User: The target is an IDEAL domain-containing protein from Bacillaceae.

Target sequence: MKNDFIVLAPFQYMIECTCPRPEHTFILDLHKGDIITVTEEKKYVDSLGWLLLVMVNDYSFFMFIDEIEEFIANKKITSLMDMELRMNYLEYKVNESLDGLNKEQFELFAKELNTLKSLQNELALT

Starting nanobody, numbered sequentially like the target: QVQLVESGGGLVQAGGSLRLSCAASGSSLSLYTVGWYRQAPGKQRELVAAIGLLGGILYADSVKGRFTLSRDNAKNTVYLQMNSLKPEDTAVYYCNVKTGRDYWGQGTQVTVSS

This is the structural model for those sequences.
């Protein structure tokens, strides 16, 4: 399975075109629920590292792997695989909190689980 | 971890010029998208100019030909040269660095009198 990503929180990304047309450089607004599709195309640029060709809506552009890692660390995006794994874990923790009558843990885990379920449902409708 | 300090704002007559500076510490600006945004009272913050990792520069249509963005990597500083200033350029100008999250400076006021 490709490591496609879903946007968890809004952010802006500057798309830089290597072509001679400056109107192809602009700032893209990413919104919660947007999918960043990772293609198989990649390249290595000295001093910057590996870049992956990605697609968002109708745009394709290269992202540096270090940028992707920073967006993950700052909870701006997550992989679809990691989201599914996180949801499975949260379902377990919710059940564990109910069995242990731990209201504080239940409310914390259930809130996050409901947020991810909402994103998953929106993804299934599109 | 990235700290940004803007300077160079002030009061100027229409047609005048100002140069804004954004000095960074905690990280090299050459590794990230760096930009200037502005916000006038009662309006949304808007992009003025940005420079990306590959050196591409973007300007808002309203400032093209009047404003020039430059970067001095040795000083870890980004400059916005603002020429032919208009009253509608009056705003607080913010420096922004994108590293996977947004870092903002405190802002510097630019006021253009007619």
């Amino acid at each position: 399975m490709k490591n496609d990503f879903i946007v968890l929180a809004p952010f802006q990304y500057m798309i830089e075109c290597t072509c001679p047309r400056p109107e192809h450089t602009f700032i893209l607004d990413l919104h919660k629920g947007d999918i960043i599709t990772v293609t198989e195309e990649k390249k290595y640029v000295d001093s910057l590292g590996w870049l992956l060709l990605v697609m968002v809506n109708d745009y394709s552009f290269f992202m540096f792997i270090d940028e992707i890692e920073e967006f993950i660390a700052n909870k701006k995006i997550t992989s679809l695989m990691d989201m599914e794994l996180r949801m499975n874990y949260l379902e377990y923790k919710v059940n564990e909190s109910l069995d242990g009558l731990n209201k504080e843990q239940f409310e914390l885990f259930a809130k996050e689980l409901n947020t991810l379920k909402s994103l998953q449902n929106e993804l299934a409708l599109t | 971890q990235v700290q940004l300090v803007e300077s160079g704002g002030g009061l100027v007559q229409a047609g005048g010029s100002l140069r804004l500076s954004c000095a960074a510490s905690g990280s090299s600006l050459s590794l990230y998208t760096v930009g200037w945004y502005r916000q006038a009272p009662g309006k949304q913050r808007e992009l003025v100019a940005a420079i990306g990792l590959l050196g591409g520069i973007l300007y808002a249509d309203s400032v093209k030909g009047r404003f020039t963005l430059s970067r001095d990597n040795a000083k870890n500083t980004v400059y916005l040269q603002m020429n032919s200033l208009k009253p509608e350029d009056t705003a607080v100008y913010y420096c922004n660095v994108k590293t996977g999250r947004d870092y903002w400076g405190q802002g510097t006021q630019v006021t253009v009198s007619s």

Every structure and change in binding discussed here is a prediction rather than a measurement.

What does the first step, Arg101Ser in the nanobody's CDR3, do?

Advisor: The modelled interaction stays about the same. Arginine lies against the target's helical Asn74, and so does serine, which suggests that this contact needs neither a long side chain nor a positive charge. The starting design remains the reference.

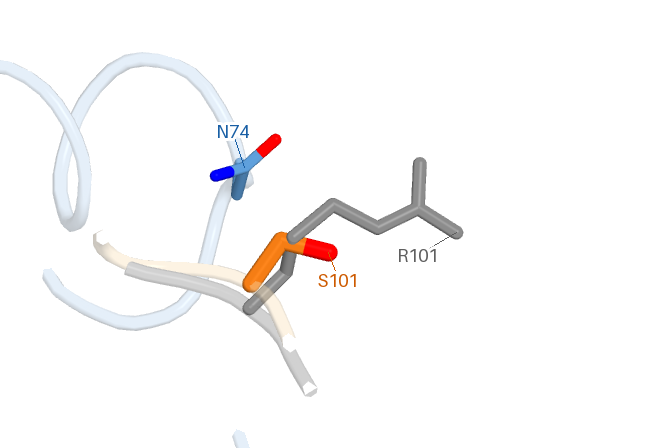
Arg101Ser beside the target's Asn74, with the old side chain in gray, the new one in orange and target residues in blue. Here and below, any dashes link polar atoms that lie close in one sampled model; the text goes by what most predictions agree on, which may be fewer bonds.

User: What about Leu54Asn, in CDR2?

Advisor: It weakens the modelled interaction. Leu54 rests against the target's Glu16 and hydrogen-bonds to it through the backbone, whereas the asparagine variant cannot be placed reliably. Asparagine has the same backbone groups, so the loss of leucine's nonpolar surface is a plausible cause. Leucine stays.

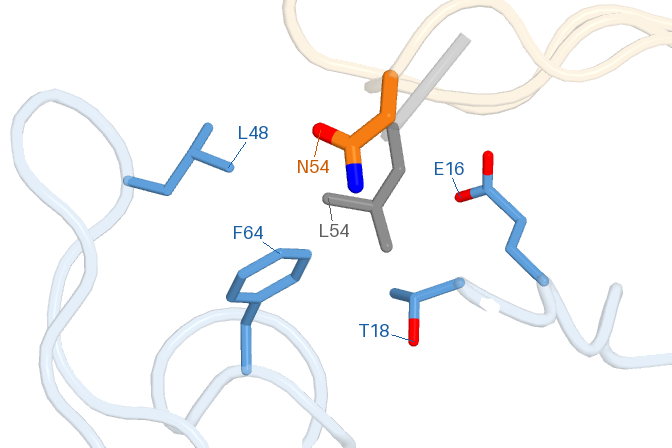
Leu54Asn laid onto the earlier pose, with the target's Glu16, Thr18, Leu48 and Phe64.

User: And Ile57Tyr, further along that loop?

Advisor: There is no real change in the modelled interaction. Ile57 has no consistent contact with the target. Tyrosine grazes the target's Met14 and Thr25 and the pose shifts, but the larger ring appears to find nothing substantial to hold. The reference keeps isoleucine.

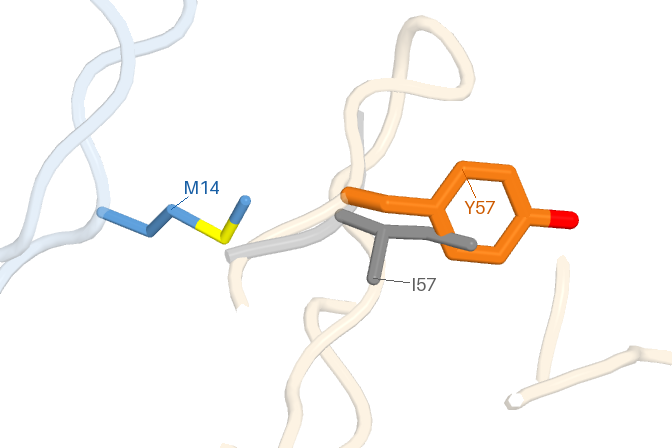
Ile57Tyr near the target's Met14.

User: How does Thr99Ser fare in CDR3?

Advisor: The modelled interaction gets stronger, and this design becomes the reference. Both threonine and serine only brush the target's Glu70 and Asn74, so the contacts do not explain the gain. Removing threonine's methyl branch may let the loop settle more easily, though that is an inference.

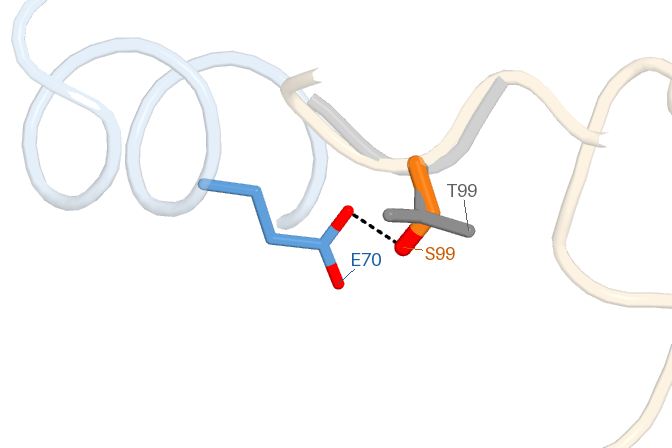
Thr99Ser near the target's Glu70.

User: What happens with Leu54Lys?

Advisor: The modelled interaction gets weaker, so the mutation is dropped. Lysine keeps the backbone hydrogen bond and the packing with the target's Glu16, but forms no salt bridge with it and loses leucine's contact with the target's Phe64. Together with the asparagine result, this suggests that a nonpolar side chain suits position 54, even next to an acidic residue.

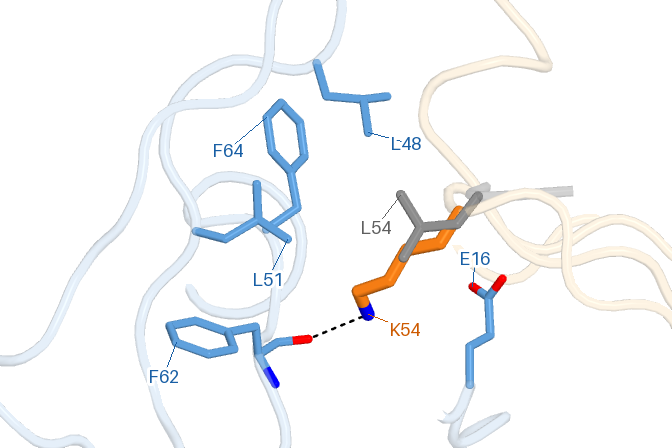
Leu54Lys among the target's Glu16, Leu48, Leu51, Phe62 and Phe64.

User: Moving to CDR1, what does Ser30Ala do?

Advisor: It leaves the modelled interaction essentially unchanged. Either residue makes only a glancing contact with the target's Leu48, so the hydroxyl seems to contribute little at this edge of the interface. The reference retains serine.

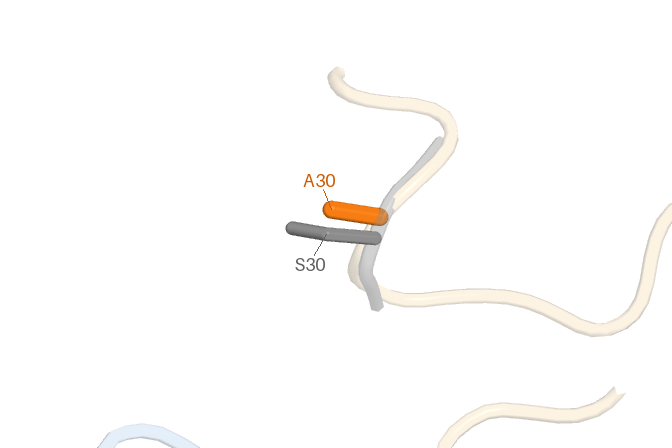
Ser30Ala, with no target residue close enough to be drawn.

User: And Ile51Asp, in CDR2?

Advisor: The modelled interaction becomes much weaker. Ile51 only skims the target's Met14, yet with aspartate no dependable pose emerges. So small a contact hardly accounts for that. In nanobodies this residue usually points inward and supports CDR2, so a charge there may disturb the loop itself. Isoleucine is kept.

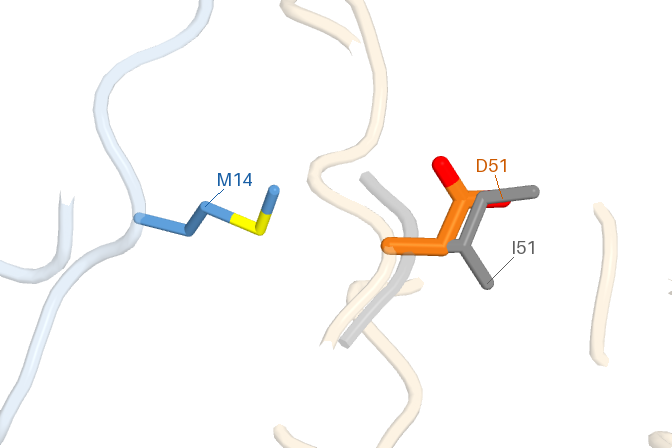
Ile51Asp laid onto the earlier pose, near the target's Met14.

User: What is the effect of Tyr32Arg in CDR1?

Advisor: It strengthens the modelled interaction. Tyrosine has no lasting contact with the target, while arginine forms a salt bridge with Glu70 on the target's helix. Its length and positive charge probably turn an idle position into a partner for this acidic surface. The reference now carries Tyr32Arg+Thr99Ser.

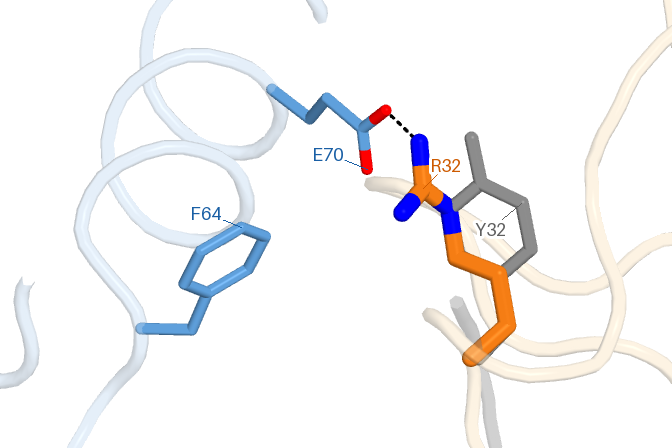
Tyr32Arg with the target's Phe64 and Glu70.

User: What about Gly52Glu, in CDR2?

Advisor: Much weaker is the result for the modelled interaction. Gly52 sits lightly against the target's Met14 and Glu16, and the glutamate variant has no trustworthy placement. A side chain may crowd this close approach, and a negative one could also be repelled by Glu16. Glycine remains.

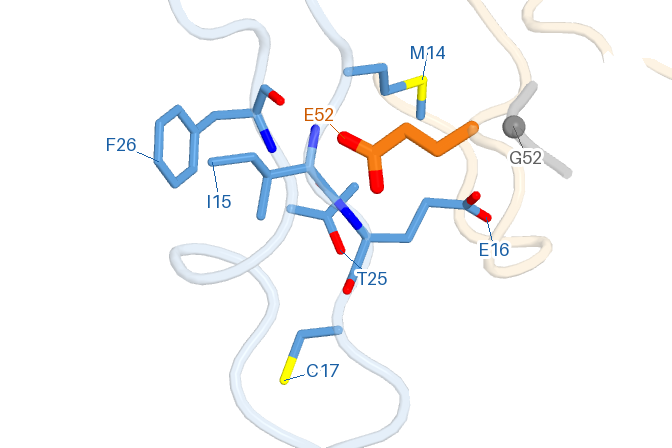
Gly52Glu laid onto the earlier pose, with the target's Met14, Ile15, Glu16, Cys17, Thr25 and Phe26.

User: How does Arg32Ile compare with the reference?

Advisor: The modelled interaction weakens sharply. Isoleucine cannot make arginine's salt bridge with the target's Glu70, and the pose becomes uncertain. The missing bridge is probably only part of the reason, since tyrosine also lacks it and still gives a defined complex. A side chain branched close to the backbone may fit this loop poorly. Arg32 stays.

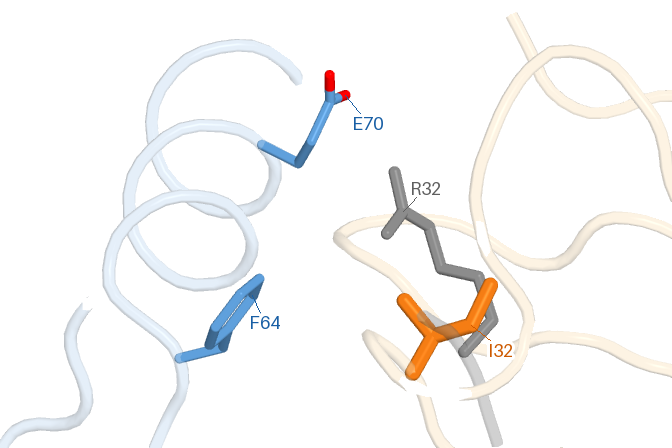
Arg32Ile with the target's Phe64 and Glu70.

User: What does Leu58Ala do in CDR2?

Advisor: It makes the modelled interaction far weaker and is not carried forward. Leu58 nestles against the target's Phe26 and Ile27. With alanine the pose shifts, and the smaller residue meets the target's Met14 and Thr25 as well.

The nanobody's Leu47 gains a backbone hydrogen bond to the target's Gln12, but its Arg32 loses the salt bridge to Glu70, Thr33 leaves Met14, and Lys98 loses its hydrogen bond to Gln12. Leucine's bulk seems to hold the nanobody where those other contacts can form.

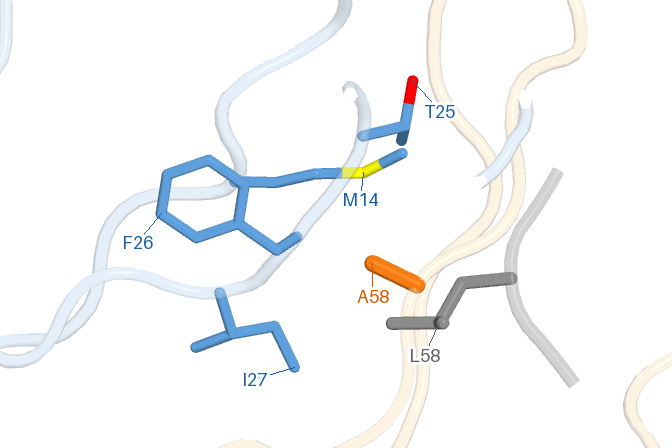
Leu58Ala with the target's Met14, Thr25, Phe26 and Ile27.

User: And Leu58Tyr at the same position?

Advisor: Here too the modelled interaction gets weaker, though less severely. Tyrosine gives up leucine's snug fit against the target's Phe26 and Ile27, merely brushing Met14, Thr25 and Phe26. The hydrogen bond from the nanobody's Lys98 to the target's Gln12 also goes. With both a smaller and a larger residue doing worse, shape appears to matter, and leucine stays.

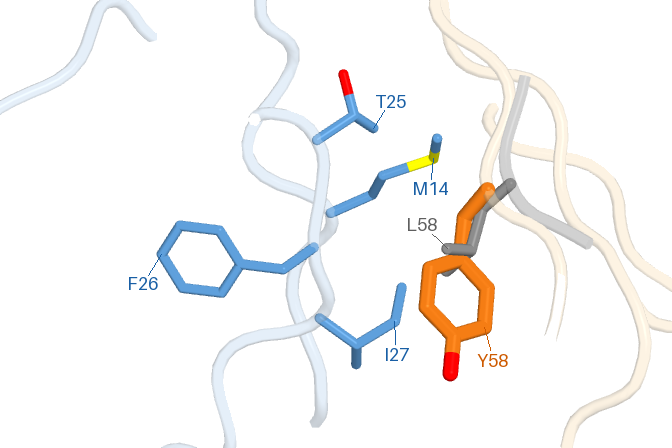
Leu58Tyr with the target's Met14, Thr25, Phe26 and Ile27.

User: Next is Leu31Phe, in CDR1. What changes?

Advisor: The modelled interaction holds roughly steady. Leucine just reaches the target's Ser47 and Leu48, and phenylalanine presses more fully against them. However, the nanobody's Leu53 loses its own contact with Leu48, so one nonpolar contact may simply replace another. The reference is unchanged.

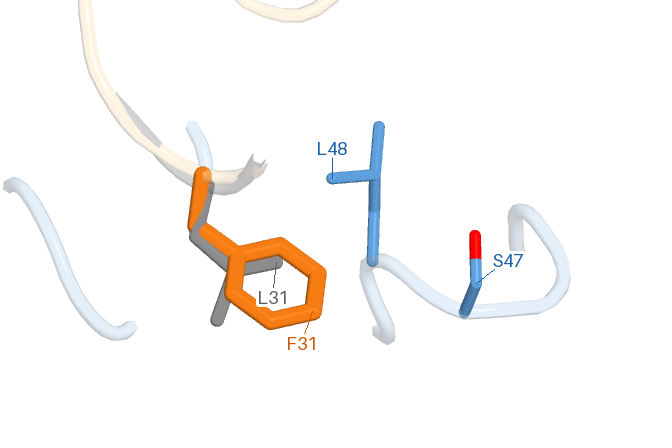
Leu31Phe beside the target's Ser47 and Leu48.

User: What about Ala50Pro, at the start of CDR2?

Advisor: It makes no appreciable difference to the modelled interaction. Proline sits firmly against the target's Met14, which alanine only grazes, but the nanobody's framework Leu47 comes away from the target's Ile27. The gain and loss plausibly cancel, and alanine is retained.

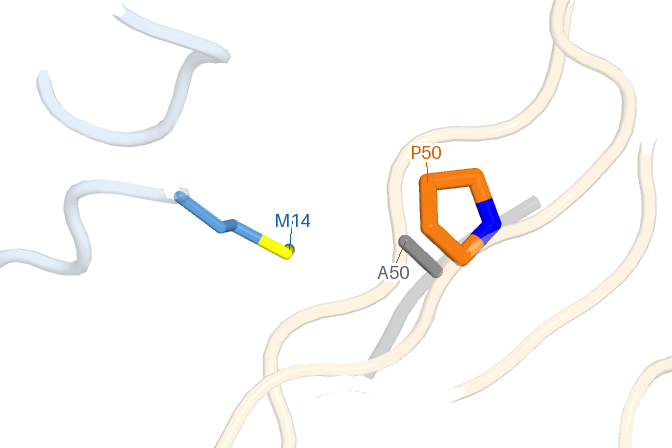
Ala50Pro beside the target's Met14.

User: How does Leu53Arg turn out, also in CDR2?

Advisor: The modelled interaction gets stronger. Leucine lies against the target's Leu48, Phe64 and Glu67 and makes a backbone hydrogen bond to Glu16. Arginine keeps that bond and the Phe64 contact, while adding a salt bridge to the target's Asp66 and a hydrogen bond to the backbone of its Leu48. Next door, the nanobody's Leu54 settles against the target's Val45 and Phe64.

Arginine probably suits this mixed surface because its carbon chain can cover nonpolar ground while its charged tip reaches polar partners. The reference becomes Tyr32Arg+Leu53Arg+Thr99Ser.

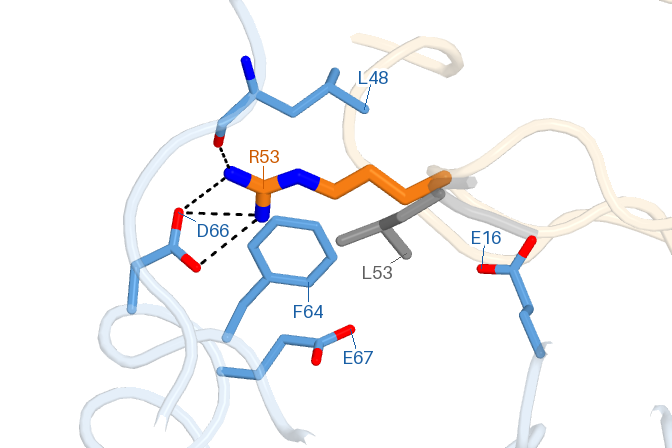
Leu53Arg with the target's Glu16, Leu48, Phe64, Asp66 and Glu67.

User: What does Gly52Leu do to that reference?

Advisor: It greatly weakens the modelled interaction, so glycine stays. Where glycine lightly meets the target's Met14 and Glu16, leucine presses against both and against Thr25. The nanobody's Leu47 and Ala50 also gain contact with Met14, and its Leu54 with the target's Thr18.

In exchange, the nanobody's Thr33 leaves Met14, its Tyr37 loses a hydrogen bond to the target's Gln12, and its Arg53 loses the bond to the target's Leu48 backbone. The added bulk seems to act as a wedge, creating local packing at the cost of more useful contacts.

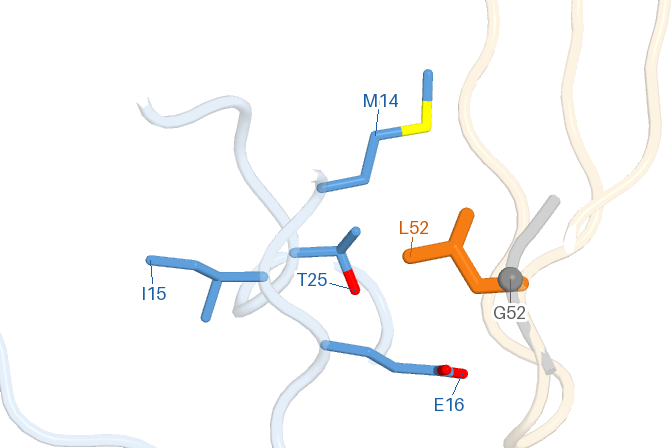
Gly52Leu with the target's Met14, Ile15, Glu16 and Thr25.

User: And Gly52Asn?

Advisor: The modelled interaction gets weaker, by less than with leucine. Asparagine rests against the target's Met14, but the nanobody's Arg53 and Leu54 lose their backbone hydrogen bonds to the target's Glu16, and Leu54 no longer lies against it. Acidic, nonpolar and neutral polar replacements all do worse, which points to a lack of room or a backbone shape that favors glycine. The reference keeps it.

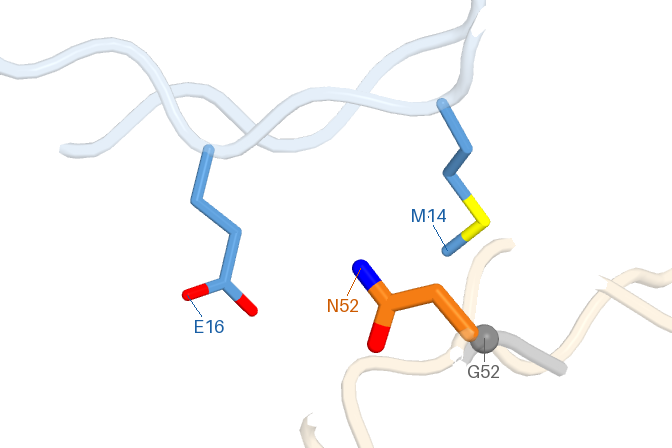
Gly52Asn with the target's Met14 and Glu16.

User: Back in CDR3, what about Ser99Gly?

Advisor: The modelled interaction is about level with the reference. Serine skims the target's Glu70 and Asn74, glycine skims Glu70 and Phe71, and the nanobody's Arg101 loses contact with Asn74. Serine's hydroxyl therefore looks dispensable, consistent with this position preferring a small, unbranched residue. Serine is kept.

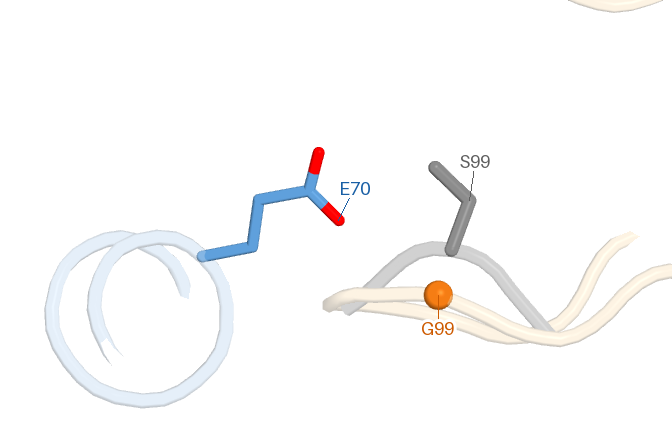
Ser99Gly near the target's Glu70.

User: What comes of Gly55Ile, in CDR2?

Advisor: A weaker modelled interaction results. Glycine makes a backbone hydrogen bond to the target's Glu16, whereas the isoleucine variant adopts a different pose, with the new side chain against the target's Ile65. A bulky, branched residue may be unable to follow the turn that presents this backbone to Glu16. The mutation is set aside.

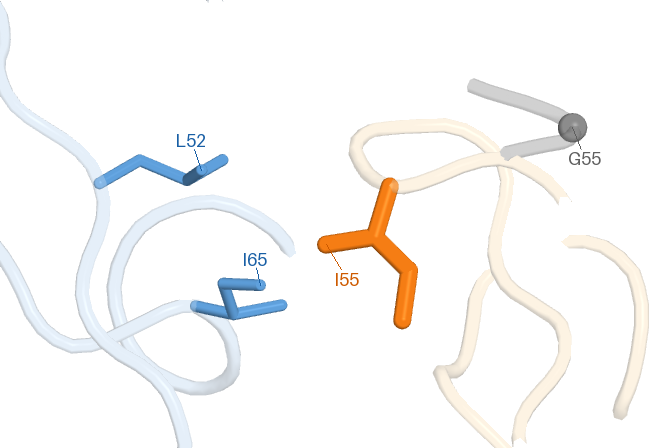
Gly55Ile with the old binder laid onto the new pose, showing the target's Leu52 and Ile65.

User: Which design comes out best overall?

Advisor: The one carrying Tyr32Arg+Leu53Arg+Thr99Ser. Its modelled interaction is much stronger than that of the starting nanobody, although the predicted interface is only moderately certain.

Final sequence: QVQLVESGGGLVQAGGSLRLSCAASGSSLSLRTVGWYRQAPGKQRELVAAIGRLGGILYADSVKGRFTLSRDNAKNTVYLQMNSLKPEDTAVYYCNVKSGRDYWGQGTQVTVSS

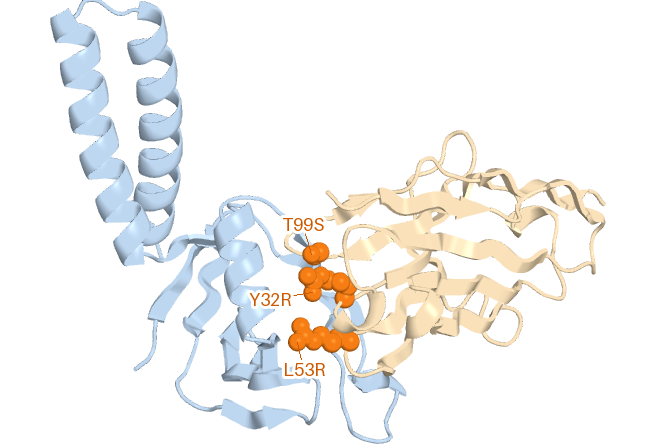
The whole final complex, with the target in pale blue, the binder in pale orange and the side chains that differ from the start as orange spheres.

User: So what does this target want from a binder?

Advisor: The predictions favor a CDR2 loop that lies close to the target's Glu16, with nanobody residues 53 to 56 offering backbone hydrogen bonds. Glycine at 52 and 55 and isoleucine at 51 appear to support that arrangement.

They also favor well-fitted nonpolar side chains: the nanobody's Leu54 against the target's Val45 and Phe64, and its Leu58 against Phe26 and Ile27. Arginines at nanobody positions 32 and 53 pair with Glu70 and Asp66 on the target's helix, and a small residue suits position 99.

The nanobody's Thr33 and Leu47 meet the target's Met14 and Ile27, its Tyr37 and Lys98 hydrogen-bond to Gln12, and its Gly100 backbone bonds to Glu70, though none of these is tested by mutation. Positions 30, 31, 50, 57 and 101 tolerate the substitutions tried without a predicted gain.

The predictions argue against a side chain at 52, a bulky branched one at 55, aspartate at 51, isoleucine at 32, polar or charged replacements at 54, and a much smaller or larger residue at 58. Extra packing that displaces existing hydrogen bonds or salt bridges is expected to cost more than it adds.